Antibody variants against ribosome-binding factor A

An arginine projects from a helix of the target, ribosome-binding factor A from the Parcubacteria group, and meets both chains of an antibody Fv.

Target sequence: MSHNAERLASFLGREVTEFLLRHAVMPEGAFFSVSRVLLDNALDKAQVFILIFPDKLAHESFTEIKHSEREVRKYIASRLKRHKIPHIKFVLDTTQTKQVRLEKLLENIENN

Starting antibody: VH: QITLKESGPTLVKPTQTLTLTCTVSGFSLTDYNIHWIRQPPGKALEWLGVISGFGYTRYNAAFMSRLTITKDNSKNQVVLTMNNMDPVDTATYYCARRGFGGTGLDYWGQGTLVTVSS VL: DIQMTQSPSSLSASVGDRVTITCKASQDISNSLAWYQQKPGKAPKLLIYDASNRATGVPDRFSGSGYGTDFTFTISSLQPEDIATYFCQQYRRYPLTFGQGTKLEIK

Co-folded model of the target and the binder:
């Protein structure tokens, strides 16, 4: 990944996190984290991977997050100085369930 | 022009169910979260709950056993239902829009005073 | 729940005075704080969001500052039309919570 792509991915991760913390209406007790941002070669499309804990709330929470893709892109556009703003696609991250539990416990203490 | 307006009964008897309708104009309900807030006479504002652009809800725990928020995007309406009303629930009820990017409540309805008395 | 405590509860000042109202959060809310003006019989009007940003159409005499738990709202030169109650509100975590209000009167 190029230096430009790395900076953009890091920026998107931070801004998407901030937007979702404010905007998303999630079930009580649900927590999320942006685990990865993958950009295509043209920097036109970004996949934003979302970890959600606990697992029993993941589907419901992800559905709310998924529906905000258009609004999150508008938010990014208001904050990013580029001619072209990547299209945002959220992907539910299911690859690290045990690690997600541990990280969510740590984040819950920090955010509470 | 962005507007919100609350409508419904102004007088409710104890134990009855309150139903208030917030009618919006100038923006799409799929794009913005709508909140309900009340203000008892002479007292602080009290947040009741929210419905997201896609219909997900969150409620203040103090009211969640008797509070329901629903909406109809095609009618530009958000509906508050509150069961088992009591005289302490006498307040002005507002609907308000959450600002873009999850900021403050940028547009409010004019409010409707609901009196709960026998 | 995050409690918001305003000071003072009431304030009397003359036209042209600088007015300062403070708001304290019981937990860190970053910059997720709004200030509202409410005139008698009217809905609140958003003045300041994200602690320091003026909402559209809000005069320059209104300003806000702060981060974390301690926030300040200032009217640089009080005008007669500024008679109102002023509220802070946090939107960092649900439930959204409001300060108890500061009633501002003109001498």
């Amino acid at each position: 990944m190029s230096h430009n792509a790395e900076r953009l991915a890091s920026f998107l991760g931070r801004e998407v996190t901030e937007f979702l913390l404010r905007h998303a209406v999630m079930p009580e007790g649900a927590f999320f984290s942006v685990s990865r941002v993958l950009l295509d070669n043209a920097l036109d499309k970004a996949q934003v991977f979302i970890l959600i804990f606990p697992d029993k709330l993941a589907h419901e929470s992800f559905t709310e997050i998924k529906h905000s893709e258009r609004e999150v892109r508008k938010y990014i556009a208001s904050r990013l100085k580029r001619h072209k703003i990547p299209h945002i696609k959220f992907v539910l991250d299911t690859t690290q369930t045990k690690q997600v539990r541990l990280e969510k416990l740590l984040e819950n203490i920090e955010n509470n | 022009q962005i507007t919100l307006k609350e409508s419904g009964p102004t007088l409710v008897k104890p134990t009855q169910t309150l139903t208030l309708t917030c009618t919006v104009s100038g923006f799409s309900l799929t794009d913005y979260n709508i909140h309900w807030i009340r203000q008892p006479p002479g007292k602080a504002l009290e947040w009741l709950g929210v419905i997201s652009g896609f219909g997900y809800t969150r409620y203040n725990a103090a009211f969640m056993s008797r509070l329901t928020i629903t909406k109809d995007n095609s009618k530009n309406q958000v509906v508050l239902t509150m069961n088992n009303m009591d005289p302490v629930d006498t307040a002005t009820y507002y609907c308000a829009r959450r600002g873009f990017g999850g900021t403050g409540l940028d547009y409010w309805g004019q409010g409707t005073l609901v009196t709960v008395s026998s | 729940d995050i409690q918001m405590t305003q000071s003072p509860s009431s304030l009397s000042a003359s036209v042209g005075d600088r007015v300062t109202i403070t708001c304290k959060a019981s937990q860190d809310i970053s910059n997720s704080l709004a200030w509202y003006q409410q005139k008698p019989g009217k809905a609140p009007k958003l003045l300041i969001y994200d602690a320091s940003n003026r909402a559209t159409g809000v005069p320059d005499r209104f300003s806000g500052s702060g981060y974390g738990t301690d926030f300040t709202f200032t009217i640089s030169s009080l005008q007669p039309e500024d008679i109102a109650t002023y509220f802070c509100q946090q939107y960092r975590r649900y439930p959204l919570t409001f300060g108890q209000g500061t009633k501002l009167e003109i001498k």

That arginine is Arg22. Antibody residues are marked heavy or light and numbered sequentially along each chain; unmarked residues are the target's. Every structure and binding verdict here comes from computation, not measurement. Each step is compared with the baseline, the best design so far.

1. Q: With aspartate in place of heavy Phe100, is binding worse? A: No, it is predicted to be better. This CDR-H3 position trades packing against Lys74 and Tyr75 for a salt bridge to Lys74, while the heavy Gly101 backbone gains hydrogen bonds to Arg22 and Glu71. These gains plausibly outweigh repulsion from Glu71. The swap enters the baseline.

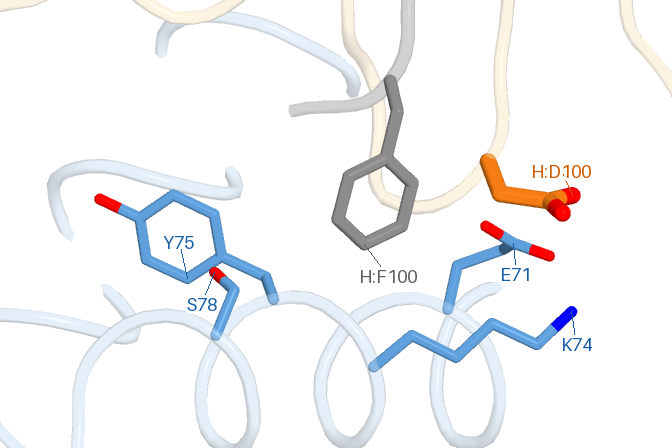
Aspartate (orange) in place of heavy Phe100 (gray), with target Glu71, Lys74 and Tyr75 (blue). Each close-up shows one of several predicted models, with close polar atoms joined by dashes; the text counts only contacts that most of the models share.

2. Q: Good or bad for binding: glutamine in place of heavy Arg98 and leucine in place of heavy Asp100? A: Very bad, by prediction. Glutamine preserves the hydrogen bond to the Arg22 backbone, but leucine forfeits the Lys74 salt bridge and only grazes Glu71. Neither swap is isolated, and neither is kept.

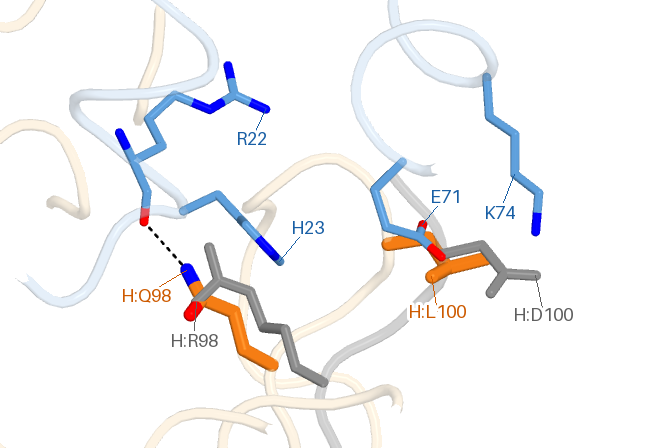
Glutamine and leucine at heavy 98 and 100, with target Arg22, His23, Glu71 and Lys74.

3. Q: Do aspartate in place of heavy Thr103 and glycine in place of light Ser32 leave binding intact? A: No, predicted binding suffers badly. Glycine removes a CDR-L1 hydrogen bond to Arg22, and aspartate loses threonine's faint contact there. Heavy Gly101 and Gly102 also lose their backbone bonds to Arg22, suggesting that the pocket around it loosens. The baseline stands.

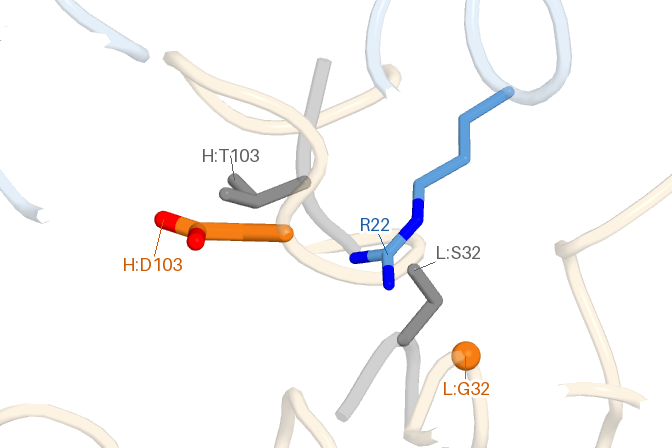
Aspartate at heavy 103 and glycine at light 32, with target Arg22.

4. Q: With leucine in place of heavy Phe54 and asparagine in place of heavy Arg58, how well does the antibody bind? A: Better than before, the prediction says. In CDR-H2, leucine rests against Thr63 as well as His67, perhaps fitting this helix better than the flat ring. Asparagine gives up a salt bridge to Glu28 and merely brushes Val25. Both carry forward, their contributions unseparated here.

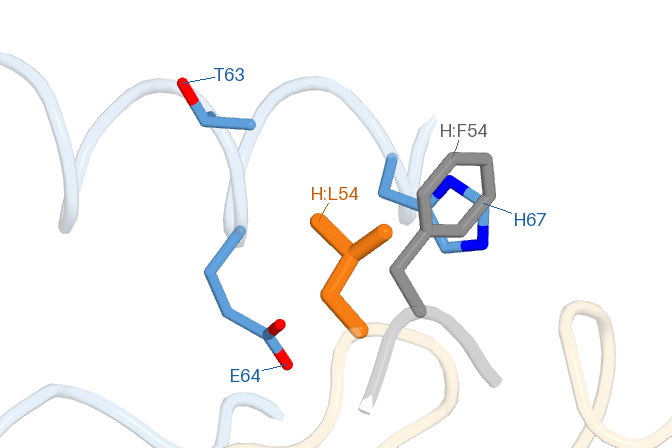
Leucine in place of heavy Phe54, with target Thr63, Glu64 and His67.

5. Q: What consequence do isoleucine in place of heavy Thr57 and histidine in place of heavy Gly101 have? A: Modelled binding becomes much weaker. Isoleucine, like threonine, hardly reaches the target. Histidine lies against Lys74 and Tyr75 but lacks glycine's backbone bond to Glu71, and heavy Asp100 loses its salt bridge. The added bulk may displace the loop. Both are dropped.

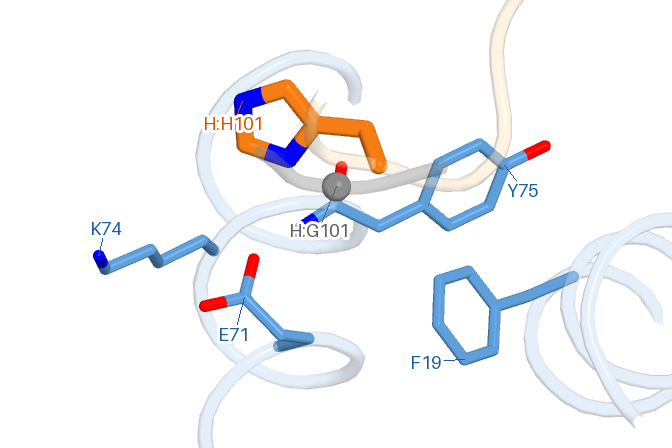
Histidine in place of heavy Gly101, with target Glu71, Lys74 and Tyr75.

6. Q: Is binding worse with isoleucine in place of heavy Thr57 and leucine in place of light Arg93? A: Yes, it is computed to be worse. Isoleucine again only skims Val25 and Met26. In CDR-L3, leucine retains contact with Leu21 but cannot replace the salt bridge to Glu18, a plausible though unisolated cause. The baseline stays.

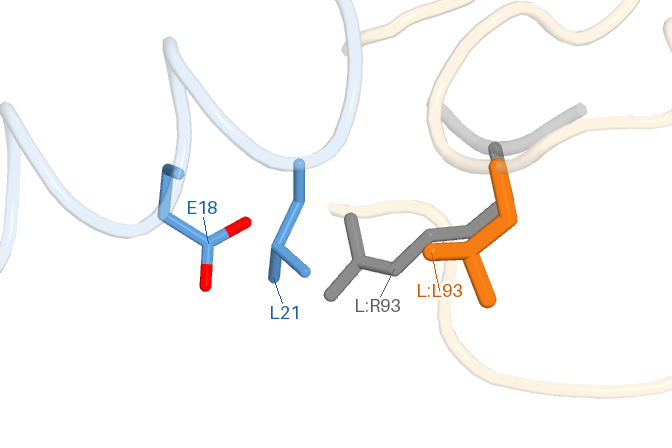
Leucine in place of light Arg93, with target Glu18 and Leu21.

7. Q: Good or bad for binding: glutamine in place of light Tyr94? A: Bad, in the model. Tyrosine leans on His23 and hydrogen-bonds to its backbone, whereas glutamine just brushes Ala24 and Val25. Polarity alone seems no substitute for the ring's reach and surface, and tyrosine stays.

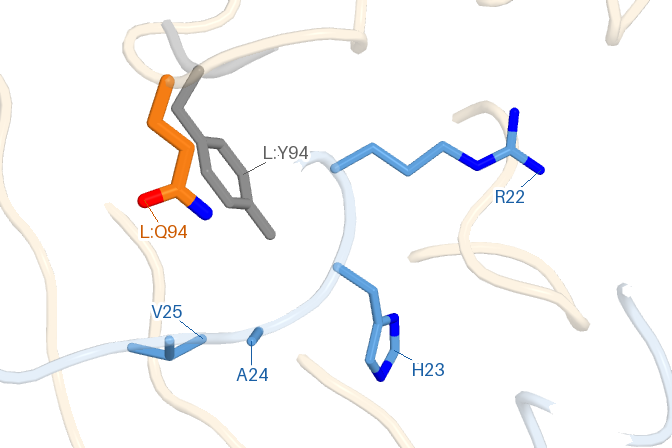
Glutamine in place of light Tyr94, with target His23, Ala24 and Val25.

8. Q: Do arginine in place of heavy Asn58 and phenylalanine in place of heavy Asp100 leave binding intact? A: Yes, and predicted binding improves. Both restore starting residues. Arginine only grazes Val25 and Met26. Phenylalanine sacrifices the salt bridge but removes a negative charge beside Glu71, covers Arg70, Glu71 and Lys74, and bonds to Lys74 through its backbone. The contacts do not fully explain the contrast with step 1; the accompanying residues may matter. Both enter the baseline.

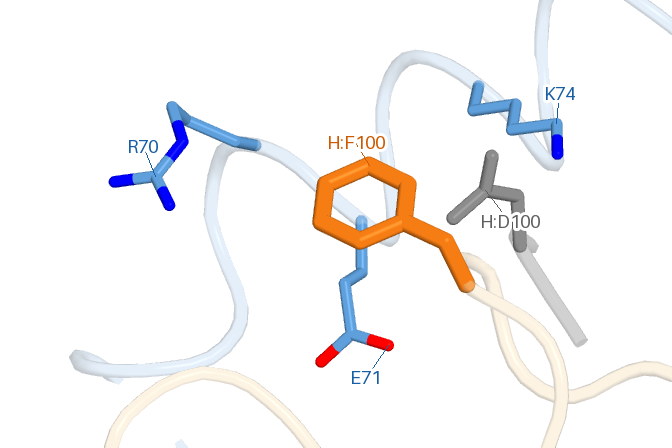
Phenylalanine in place of heavy Asp100, with target Arg70, Glu71 and Lys74.

9. Q: With glutamine in place of heavy Arg98 alone, how well does the antibody bind? A: Less well, by prediction. Despite their like charges, the heavy arginine hydrogen-bonds to the backbone of Arg22, and it also presses against His23. Glutamine does neither here, perhaps because it is shorter, and is not kept.

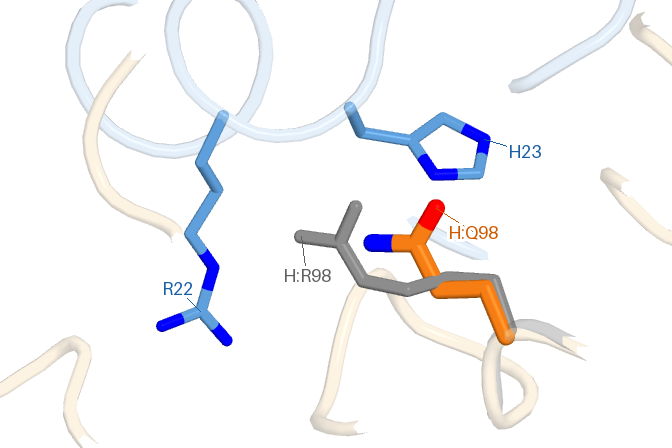
Glutamine in place of heavy Arg98, with target Arg22 and His23.

10. Q: What consequence does glutamine in place of heavy Asn33 have? A: Essentially none is predicted. The longer CDR-H1 side chain turns a glancing contact with His23 into packing and hydrogen bonds, but heavy Arg98 loses its own packing there. Gain and loss may cancel, and the baseline keeps asparagine.

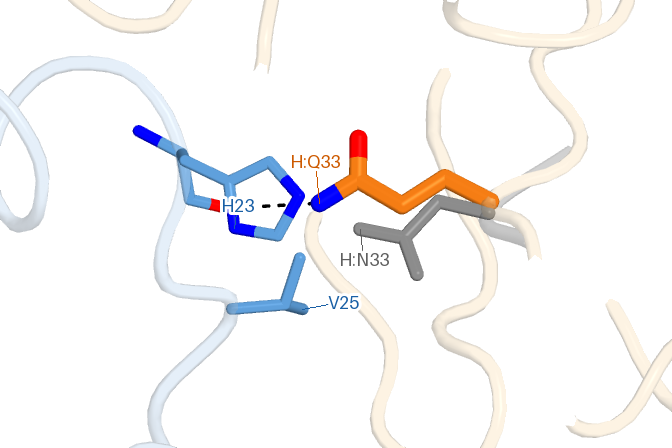
Glutamine in place of heavy Asn33, with target His23 and Val25.

11. Q: Is binding worse with aspartate in place of heavy Arg58 and asparagine in place of light Asp50? A: Yes, it is predicted to be far worse. No reliable pose emerges, so the new contacts are unknown. Heavy Arg58 had little contact, while light Asp50 formed a salt bridge with Arg22. Neutralizing that charge may be costly, but either swap could contribute. Both are dropped.

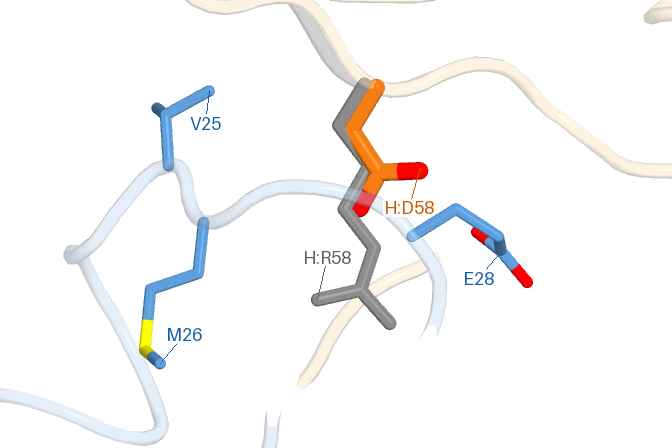
Aspartate in place of heavy Arg58, overlaid on the earlier pose, with target Val25, Met26 and Glu28.

12. Q: Good or bad for binding: arginine in place of heavy Phe100? A: Bad, as modelled. Arginine forms a salt bridge with Glu71 but loses the ring's contacts with Arg70 and Lys74. Those positive neighbours may disfavour another positive charge. Phenylalanine stays.

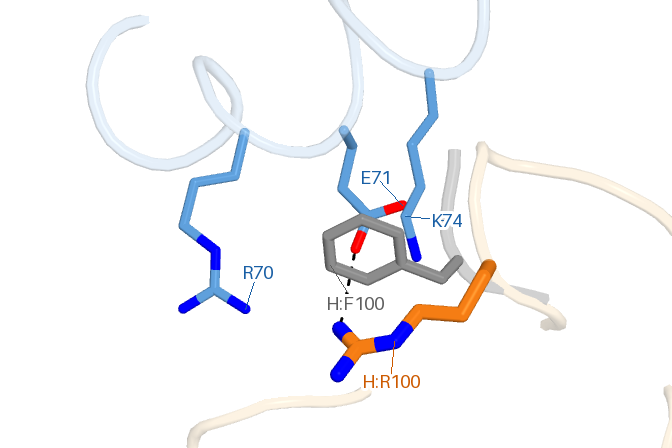
Arginine in place of heavy Phe100, with target Arg70, Glu71 and Lys74.

13. Q: Does tyrosine in place of heavy Gly102 leave binding intact? A: No, it severely impairs predicted binding. Tyrosine reaches Lys74, Tyr75 and Ser78, but glycine's backbone bond to Arg22 disappears, as does the bond from light Tyr94 to His23. The ring seems to gain contacts by shifting the interface. Glycine stays.

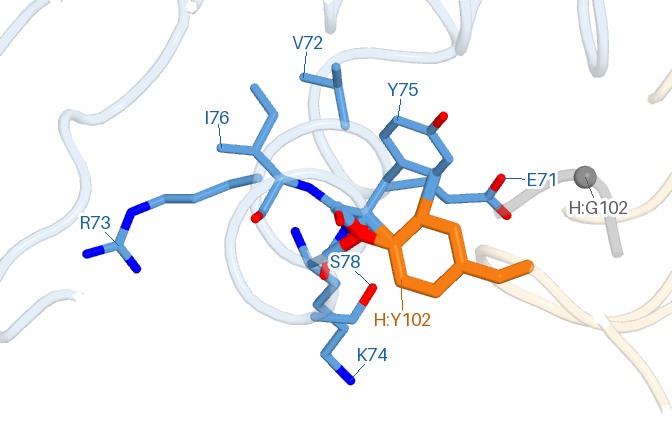
Tyrosine in place of heavy Gly102, the old binder overlaid on the new pose, with target Lys74, Tyr75 and Ser78.

14. Q: With arginine in place of heavy Ser52, how well does the antibody bind? A: It is expected to bind far less well. Serine sits against Val25 and hydrogen-bonds to Glu64. Arginine may be too large for that space, though its pose is too uncertain to tell. The baseline holds.

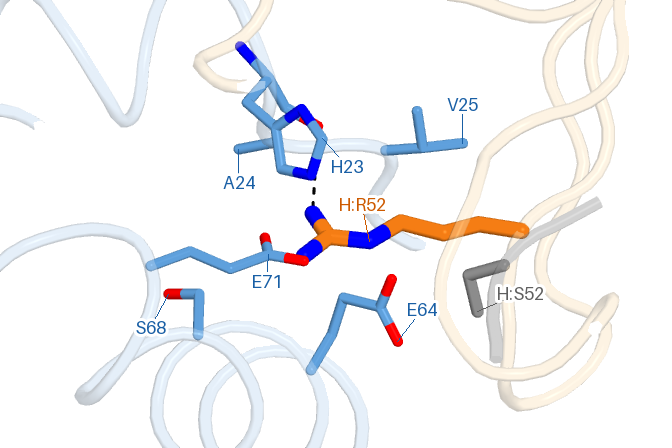
Arginine in place of heavy Ser52, with target Val25, Glu64 and Ser68.

15. Q: What consequence do histidine in place of heavy Tyr56 and proline in place of heavy Arg98 have? A: Computed binding becomes much weaker. Histidine keeps tyrosine's contacts with Glu60 and Glu64 and adds a hydrogen bond to Glu64. Proline lets go of Arg22 and His23, and heavy Phe100 loses much of its grip. Proline may distort CDR-H3, but its effect is not isolated. Neither is kept.

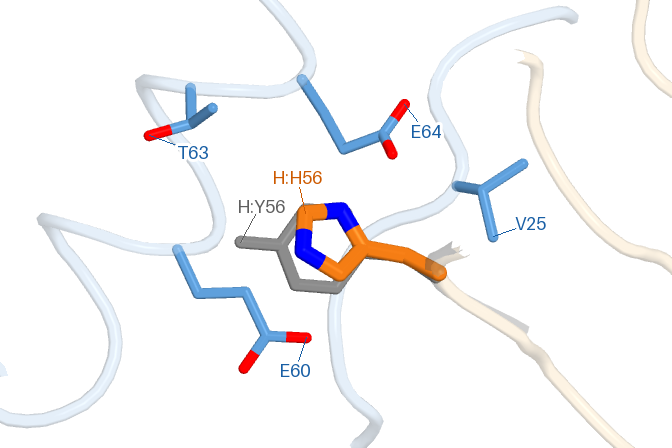
Histidine in place of heavy Tyr56, with target Glu60, Thr63 and Glu64.

16. Q: Is binding worse with tyrosine in place of light Asp50? A: Yes, far worse in the prediction. This CDR-L2 position exchanges its salt bridge to Arg22 for contact with Tyr75, and heavy Arg98 and Gly102 lose their bonds to Arg22. The negative charge probably helps position that arginine for its other partners. Aspartate stays.

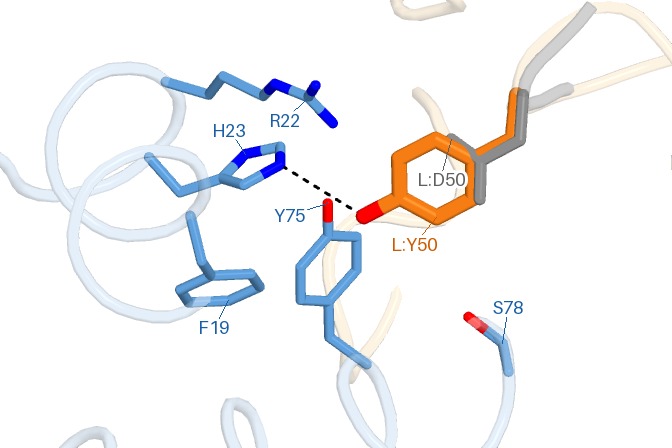
Tyrosine in place of light Asp50, with target Arg22, His23 and Tyr75.

17. Q: Good or bad for binding: tryptophan in place of heavy Gly101? A: Very bad, by prediction. Glycine bonds to Glu71 through its backbone; the variant yields no trustworthy pose to compare. Crowding would fit both this result and step 5. The baseline is retained.

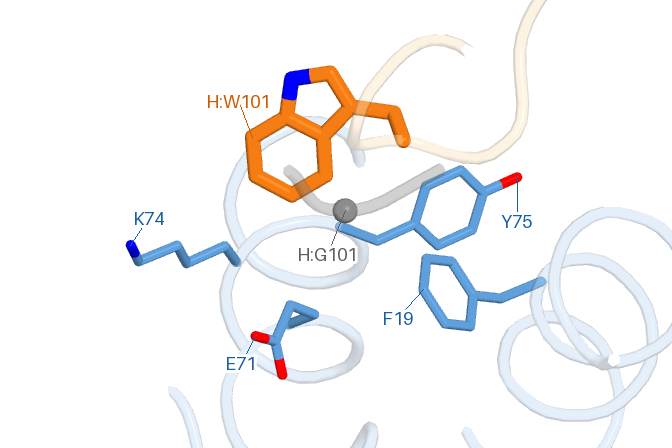
Tryptophan in place of heavy Gly101, with target Phe19, Glu71, Lys74 and Tyr75.

The best design overall comes from step 8: VH: QITLKESGPTLVKPTQTLTLTCTVSGFSLTDYNIHWIRQPPGKALEWLGVISGLGYTRYNAAFMSRLTITKDNSKNQVVLTMNNMDPVDTATYYCARRGFGGTGLDYWGQGTLVTVSS VL: DIQMTQSPSSLSASVGDRVTITCKASQDISNSLAWYQQKPGKAPKLLIYDASNRATGVPDRFSGSGYGTDFTFTISSLQPEDIATYFCQQYRRYPLTFGQGTKLEIK

It differs from the start only by leucine in place of heavy Phe54, so that swap accounts for its far better predicted binding.

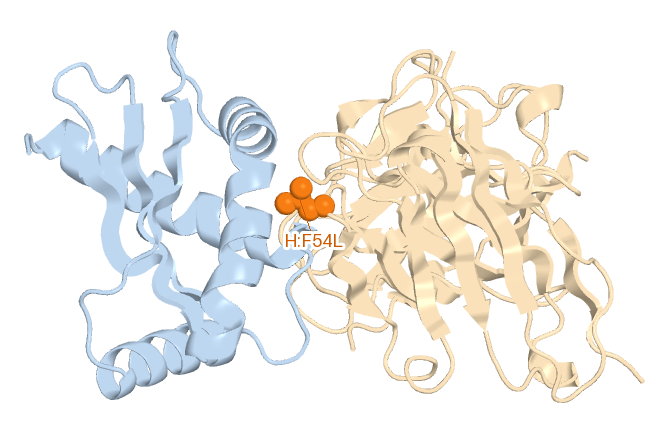
The final complex, with the target pale blue, the antibody pale orange and heavy Leu54 as orange spheres.

The predictions favour a binder that surrounds Arg22 with a negative charge at light 50, a hydrogen-bonding serine at light 32, tyrosine at light 91 and arginine at heavy 98. Nearby, light Arg92 and Arg93 pair with the target's Glu18, and light Tyr94 holds His23.

Along the helix running from Glu60, they favour small, polar serine at heavy 52, leucine at heavy 54 and glycines at heavy 101 and 102, with a ring at heavy 56 covering Glu60 and Glu64. Heavy 100 accepts phenylalanine or aspartate depending on context, and heavy 33 accepts either amide.

They disfavour bulk at heavy 52, 101 and 102, arginine at heavy 100, and swaps that strip Arg22 of its partners, even when new contacts form elsewhere.